The target is an OmpR/PhoB-type domain-containing protein from Massilia.

Target sequence: MMGTMTRDERAGYTLSFADFDIEPRLRRLSRGGAVVRIGARAFDILWLLAEAPGQVLEHRYLLERAWAGRVVGEANLRVQIAALRRALDVEGVERYILNVPGRGYLLTAAVVRR

Starting antibody Fv, heavy chain (HC) and light chain (LC), each numbered sequentially: VH: EVQLVESGGGLVKPGGSLKLSCTASGFTFSSSHMSWVRQTPEKRLEWVAFIFPKGGLTYYPDTVKGRFTISRDNAENTLYLQMSSLKSEDTAIYYCARDRNQYFDYWGLGTTLTVSS VL: DIQMTQSPSSLSASLGGRVTITCKASQDIDKEVAWYQHKPGKGPRLLIHYPSKLQPGIPSRFSGSGSGRDYSFSISNLEPEDVATYYCLQNLDGYSFGAGTKLELK

Folding the sequences together gives this model.
Amino acid sequence: MMGTMTRDERAGYTLSFADFDIEPRLRRLSRGGAVVRIGARAFDILWLLAEAPGQVLEHRYLLERAWAGRVVGEANLRVQIAALRRALDVEGVERYILNVPGRGYLLTAAVVRR
Amino acid sequence: EVQLVESGGGLVKPGGSLKLSCTASGFTFSSSHMSWVRQTPEKRLEWVAFIFPKGGLTYYPDTVKGRFTISRDNAENTLYLQMSSLKSEDTAIYYCARDRNQYFDYWGLGTTLTVSS
Amino acid sequence: DIQMTQSPSSLSASLGGRVTITCKASQDIDKEVAWYQHKPGKGPRLLIHYPSKLQPGIPSRFSGSGSGRDYSFSISNLEPEDVATYYCLQNLDGYSFGAGTKLELK
Repeated sequence: MMGTMTRDERAGYTLSFADFDIEPRLRRLSRGGAVVRIGARAFDILWLLAEAPGQVLEHRYLLERAWAGRVVGEANLRVQIAALRRALDVEGVERYILNVPGRGYLLTAAVVRR
Repeated sequence: EVQLVESGGGLVKPGGSLKLSCTASGFTFSSSHMSWVRQTPEKRLEWVAFIFPKGGLTYYPDTVKGRFTISRDNAENTLYLQMSSLKSEDTAIYYCARDRNQYFDYWGLGTTLTVSS
Repeated sequence: DIQMTQSPSSLSASLGGRVTITCKASQDIDKEVAWYQHKPGKGPRLLIHYPSKLQPGIPSRFSGSGSGRDYSFSISNLEPEDVATYYCLQNLDGYSFGAGTKLELK
């Protein structure tokens, strides 16, 4: 996955949706300029989802990519999704991360790459 | 004043088919995720189908996959559940539900399917 | 698959009293729970989600709490219209309902 995006990774790009900015090179999530602290696995999952907005990423795919080939159960993914939902929670706004029953997860917001 | 009104239930023999309908009003139907949820005679609630607002993405539990098809007509504000190869364990009250933030925040009154020989 | 074990299966209480219903998830669901009221001839009604947020129009005598795997739902000042079956739901991964609790008044 990462090998296909080498130019953008070296230059440092931003993935933005709503008031959130994801800066992969810095491994930083911010909202309106303020840092939002999340764990390393949660960040990797958010980054994967934001690279494929509106597309369902399967449980297995997320596990394989975010845990770098370690054998872990779906409970680990669920803990990270719950943490992301809390970190991205905006009062009065429908959640950005949806579960697709029996499949996996997706990011519902439009993402702009800069 | 969200309203969901199901119809099309009835008595069907095993192996038969039936199509349920749900007419929606009081909200922007075309922007909403929708589900079918059923209540068995044992009073258990079971999710049976999920559809995205545009209708192109649908999901089912293994118990009904391949036999049930959820669809929608956004111009008519109507949700459908096509059921085939029906089994006695499909006997239930079927509810149309709005799936908001993955909570079913509004439900219809239900329509009853009985599968009996 | 996340399983929700709901208890008790039924209970009986007096007008004006308080009852508590519990759901235990088979794994940590981090507050991703909802509670429904269901009366015969009607559709289920969403009361509470995440685990303490009341839906608009739901009286404050309904409450929810919990974390991790353990969640509780309570009704205080019981009224005749509270006679119903109550269900929990987890929505972190898939949809899993508890088996239900039938509430009756003495």

Every structure and binding outcome here was computed, and nothing was measured.

The first mutant took the starting design as its template and changed HC Gln102 to His and LC Asp93 to Glu. It was predicted to bind far worse. HC Gln102 had hydrogen-bonded to target Arg85 and the Asn99 backbone, while LC Asp93 had formed a salt bridge with target Arg78. The mutant could not be placed reliably, so we cannot say which interaction gave way. Neither change was kept.

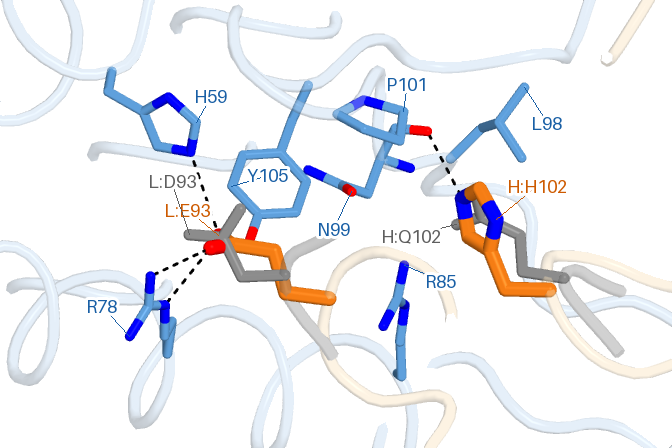
LC Asp93 to Glu and HC Gln102 to His near target Arg78, Arg85 and Asn99, with old side chains gray, new ones orange and target residues blue. Here and below, any dashes link polar atoms that lie close in one sampled model; the text follows the consensus of the predictions, so the two can differ.

Next came HC Leu57 to Lys, LC Asp30 to Leu and LC Leu92 to Ile, which together were predicted to improve binding. LC position 30 traded a salt bridge with target Arg86 for packing against Arg78, Val79 and Ala82, and LC Ile92 added Ile81 on the same target helix. HC Lys57 hydrogen-bonded to the target's Gly54 backbone, where leucine had made no lasting contact. Better nonpolar coverage of the helix may have outweighed hydrogen bonds lost elsewhere, though no change was tested alone. This mutant became the template.

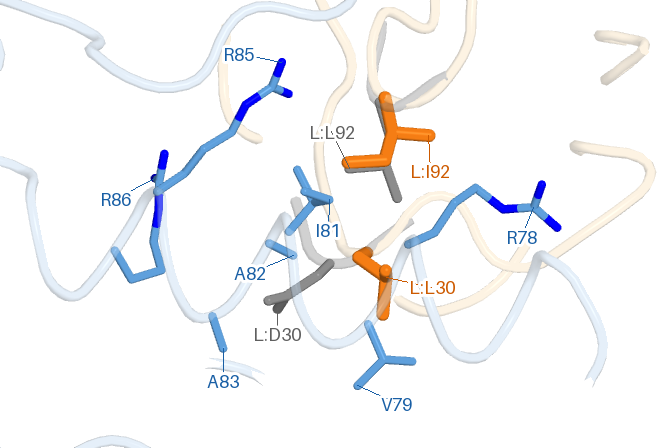
LC Leu92 to Ile and LC Asp30 to Leu beside target Arg78, Val79, Ile81, Ala82 and Arg86.

With HC Gln102 to Asp and LC Lys53 to Arg, predicted affinity was higher. HC Asp102 turned a hydrogen bond with target Arg85 into a salt bridge and still touched Leu98 and Asn99. LC Lys53 had sat near the like-charged target Arg86, whereas arginine paired with target Asp89. Either improvement in charge matching could have contributed, and both changes entered the template.

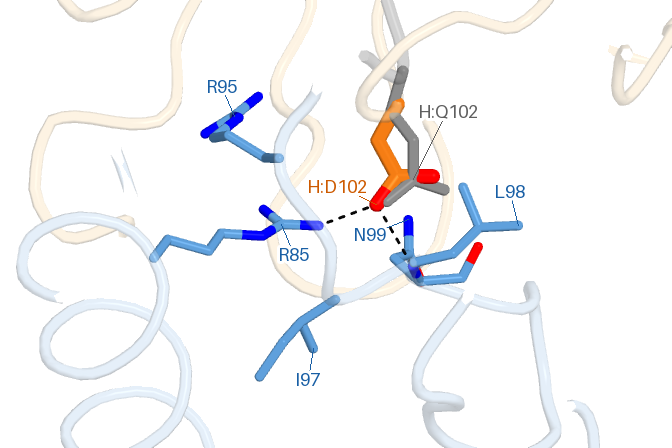
HC Gln102 to Asp among target Arg85, Leu98 and Asn99.

Changing LC Asp28 to Gln and LC Glu32 to Gln was expected to hurt badly. LC position 28 only grazed target Arg78 either way. LC Glu32, however, had formed salt bridges with target Arg85 and Arg95, which glutamine reduced to neutral hydrogen bonds. HC Asn101 also lost its bond to the target's Arg95 backbone. The missing charge at LC position 32 seemed the likelier cause, and the template stayed as it was.

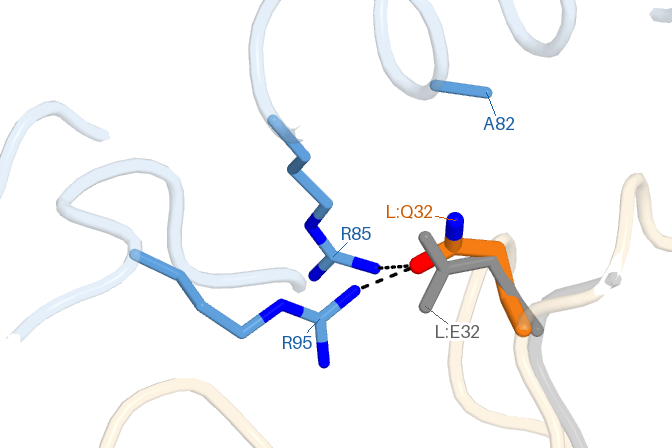
LC Glu32 to Gln with target Ala82, Arg85 and Arg95.

A mutant carrying HC Tyr103 to Asn and LC Leu30 to Ile was predicted to bind worse and was set aside. HC position 103 had only marginal contact with target Arg95 in both structures, and LC Ile30 met the same helix residues as leucine. HC Arg100 and Asn101 even gained polar contacts with target Glu94, so the contacts did not explain the decline.

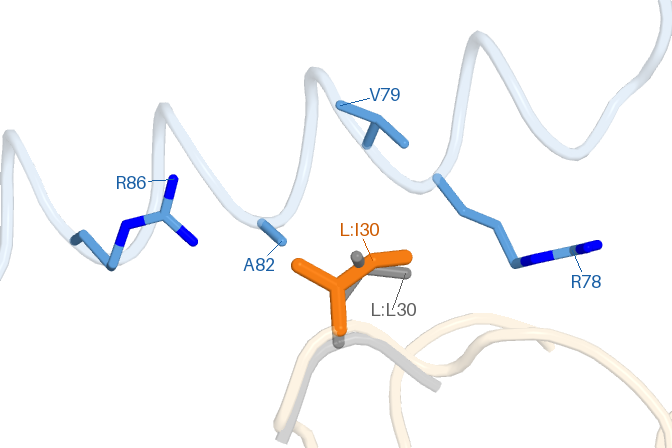
LC Leu30 to Ile against target Arg78, Val79 and Ala82.

The pairing of HC Phe50 to Ser with LC Ile92 to Leu was predicted to be severely damaging. In the template, HC Phe50 rested on target Leu98 and LC Ile92 on target Arg78, Ile81 and Ala82. The mutant gave no trustworthy complex and was dropped. Replacing an aromatic ring with a small polar group could have left a hollow, and returning to leucine may have added to the cost.

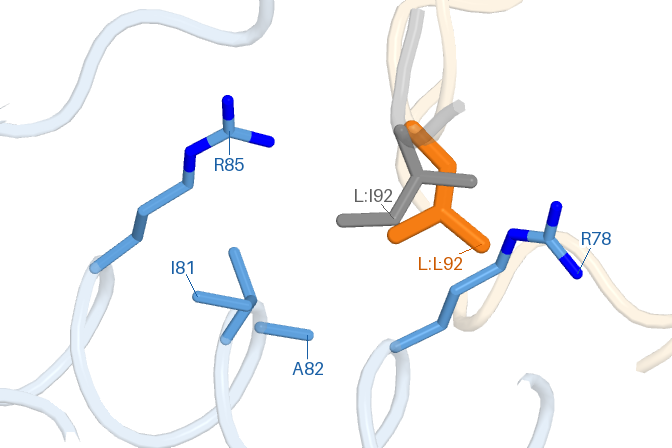
LC Ile92 to Leu near target Arg78, Ile81 and Ala82.

At the same positions, HC Phe50 to Leu and LC Ile92 to Tyr were predicted to impair binding greatly. Again, how the antibody sat was uncertain. Leucine may have filled the space by target Leu98 less well than the ring, or tyrosine may have been too bulky against the helix. The template kept its phenylalanine and isoleucine.

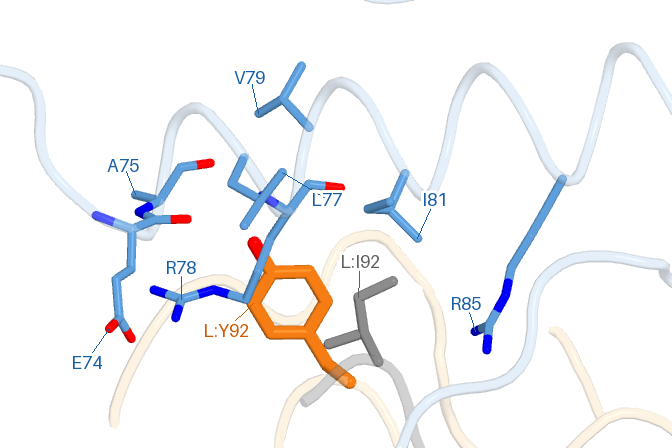
LC Ile92 to Tyr, with the mutant laid onto the template's pose, near target Arg78, Val79 and Ile81.

Then came HC Phe50 to Tyr with LC Asp93 to Thr, for which predicted affinity was much lower. The HC ring now touched target Val100 instead of Leu98. LC Thr93 hydrogen-bonded to target Tyr105 and removed a repulsion with target Glu74, but gave up the salt bridge and packing with Arg78. New polar contacts elsewhere, including those to target Glu94, apparently did not compensate, and the mutant was discarded.

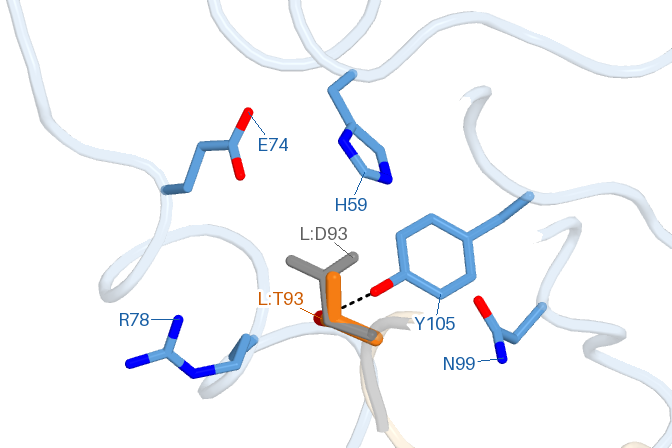
LC Asp93 to Thr among target Glu74, Arg78 and Tyr105.

Combining LC Leu30 to Ile, LC Arg53 to Ile and LC Tyr95 to Arg was expected to hurt. LC Ile30 retained the helix contacts, and LC Arg95 stayed against target Pro101 while adding a hydrogen bond to the target's Asn99 backbone. The visible loss was the salt bridge from LC Arg53 to target Asp89. That offered a plausible explanation, although LC Ile30 had now appeared twice in less favored mutants. None of these changes was retained.

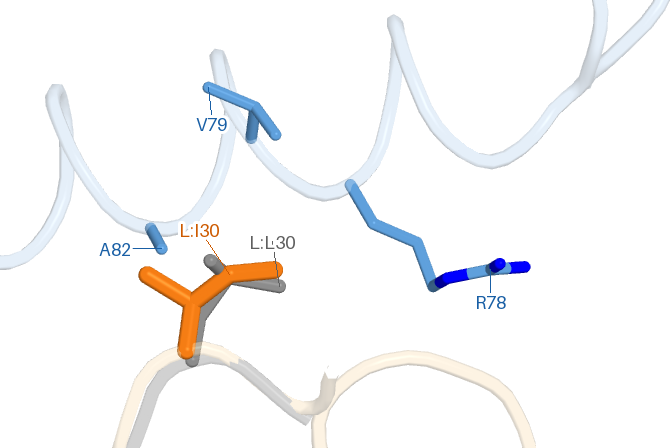
LC Leu30 to Ile alongside target Arg78, Val79 and Ala82.

After changing HC Phe52 to Leu and LC Asp93 to Ser, the antibody was predicted to bind worse. HC Phe52 had lain against target Leu106, which the smaller leucine scarcely reached. LC Ser93 still touched target Arg78 but had no charge to pair with it. Either loss could have mattered, and the template was left alone.

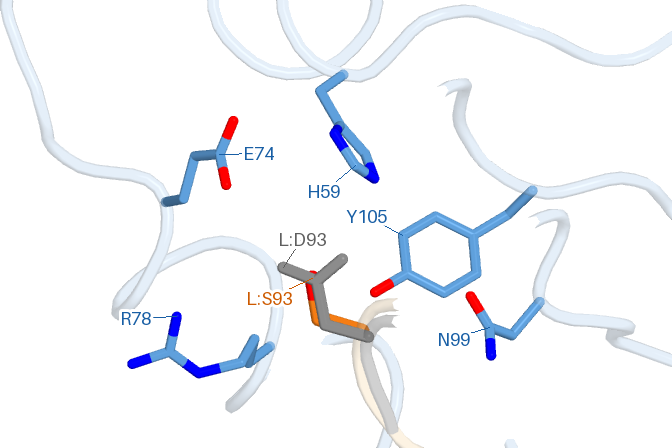
LC Asp93 to Ser with target His59, Glu74 and Arg78.

Together, LC Glu32 to Gly and LC Tyr95 to Asn were predicted to be highly damaging. No dependable binding arrangement emerged, so we can reason only from the template, which remained in place. Glycine removed the carboxylate that had paired with target Arg85 and Arg95, and asparagine removed the ring that had covered target Pro101.

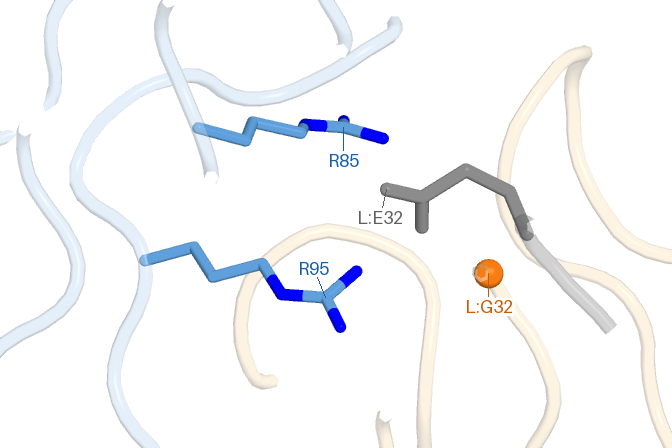
LC Glu32 to Gly opposite target Arg85 and Arg95.

Another mutant changed HC Tyr59 to Phe and LC Asn91 to Ser, and it was predicted to bind much worse. The HC ring stayed on target Val56 and Val100 but exchanged Arg103 for Leu106. The backbone of LC Ser91 kept its hydrogen bond to target Arg85 and added one to Asn99. These modest shifts did not account for so large a drop. Neither change was carried forward.

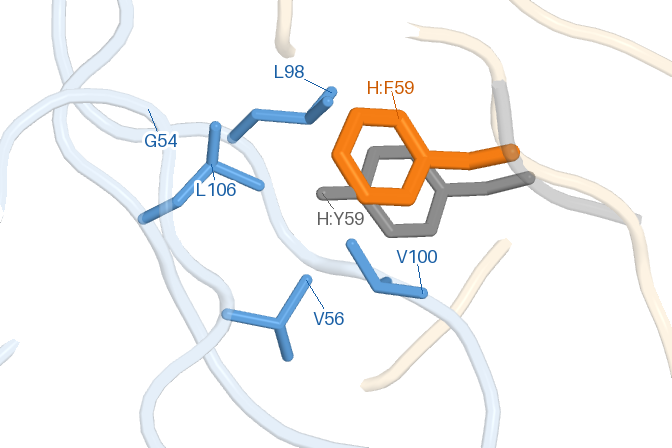
HC Tyr59 to Phe, with the template laid onto the mutant's pose, beside target Val56, Val100 and Leu106.

For HC Asp102 to Phe with LC Ile92 to Leu, predicted affinity was far lower. HC Phe102 leaned on target Arg85, Arg95 and Ile97, but the salt bridge to Arg85 and the bond to the Asn99 backbone were gone. LC Leu92 lost contact with target Ile81 and Ala82. A ring was probably a poor substitute for an acid among arginines, and thinner helix packing may have compounded that. The template stood.

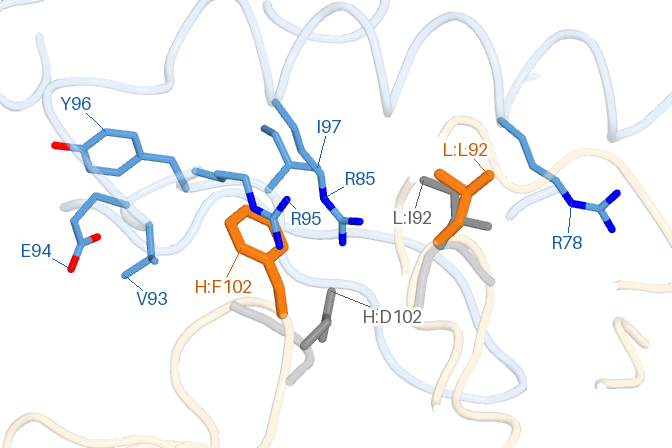
LC Ile92 to Leu and HC Asp102 to Phe near target Arg78, Arg85, Arg95 and Ile97.

Changing HC Asn101 to Ile and LC Leu30 to Arg was predicted to impair binding severely. HC Asn101 had nestled against target Arg95 and hydrogen-bonded to it, and isoleucine had no polar side chain to offer. LC Arg30 would have brought positive charge near target Arg78 and Arg86. Without a reliable model of the complex, both explanations remained guesses, and the mutant was not kept.

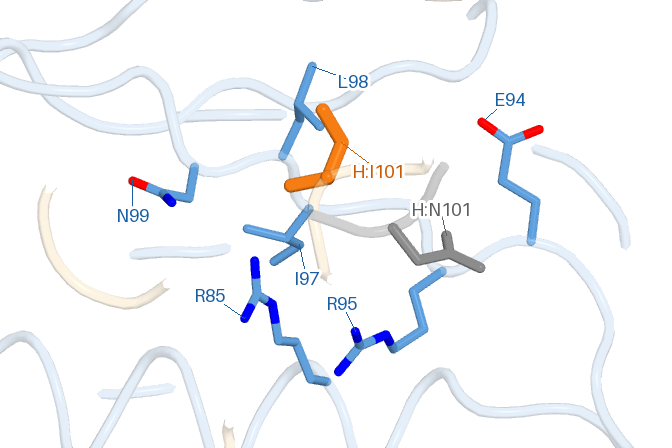
HC Asn101 to Ile, with the mutant laid onto the template's pose, near target Glu94 and Arg95.

The pairing of HC His33 to Phe with HC Asp99 to Asn was predicted to be advantageous, and both changes were kept. HC Phe33 touched target Leu98 and Thr108 just as histidine had, and HC position 99 still only brushed Leu98. Elsewhere, HC Phe50 gained packing with target Val100 and LC Glu32 with target Arg85, while LC Tyr50 left target Arg86. The contacts gave no clear cause, but a less polar ring and the removal of a nearby charge may have suited the hydrophobic Leu98.

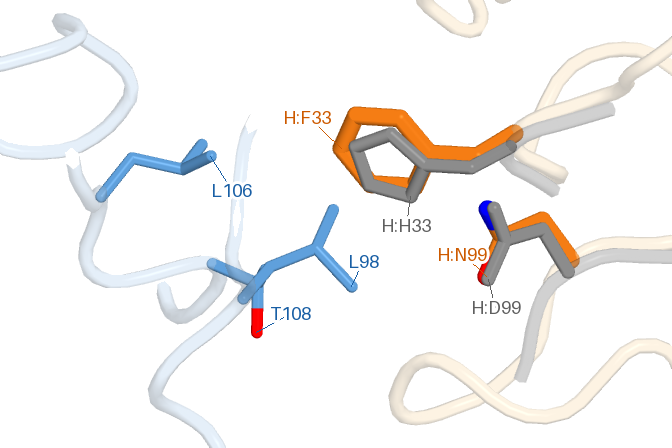
HC His33 to Phe and HC Asp99 to Asn beside target Leu98, Leu106 and Thr108.

That mutant was the best design overall and was predicted to bind far better than the starting antibody, with a confidently modelled interface. It had acquired HC Phe33, Lys57, Asn99 and Asp102, along with LC Leu30, Arg53 and Ile92.

Final sequence: VH: EVQLVESGGGLVKPGGSLKLSCTASGFTFSSSFMSWVRQTPEKRLEWVAFIFPKGGKTYYPDTVKGRFTISRDNAENTLYLQMSSLKSEDTAIYYCARNRNDYFDYWGLGTTLTVSS VL: DIQMTQSPSSLSASLGGRVTITCKASQDILKEVAWYQHKPGKGPRLLIHYPSRLQPGIPSRFSGSGSGRDYSFSISNLEPEDVATYYCLQNIDGYSFGAGTKLELK

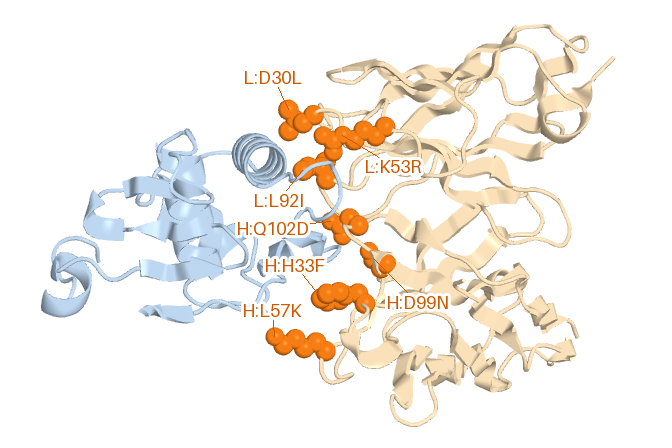
The whole final complex, with the target pale blue, the binder pale orange and side chains that differ from the start as orange spheres.

So what did this target want? Because changes always came in groups, each preference is an inference. The predictions favored acids facing the target's arginines: HC Asp102 at Arg85, LC Glu32 at Arg85 and Arg95, and LC Asp93 at Arg78. They favored aliphatic side chains, LC Leu30 and Ile92, on the target helix from Arg78 to Ala82. They also favored aromatic rings, with HC Phe33, Phe50, Phe52 and Tyr59 over target Val56, Leu98, Val100 and Leu106, and HC Trp47 and LC Tyr95 on target Pro101. Polar partners completed the interface: LC Arg53 for target Asp89, HC Lys57 for the target's Gly54 backbone and HC Asn101 for its Arg95 backbone.

The predictions disfavored mutants that neutralized those acids, shrank the rings at HC positions 50 and 52, or put a positive or bulky aromatic side chain against the helix. Even conservative changes appeared in mutants expected to bind much worse, so exact shape seemed to matter alongside charge and hydrophobicity.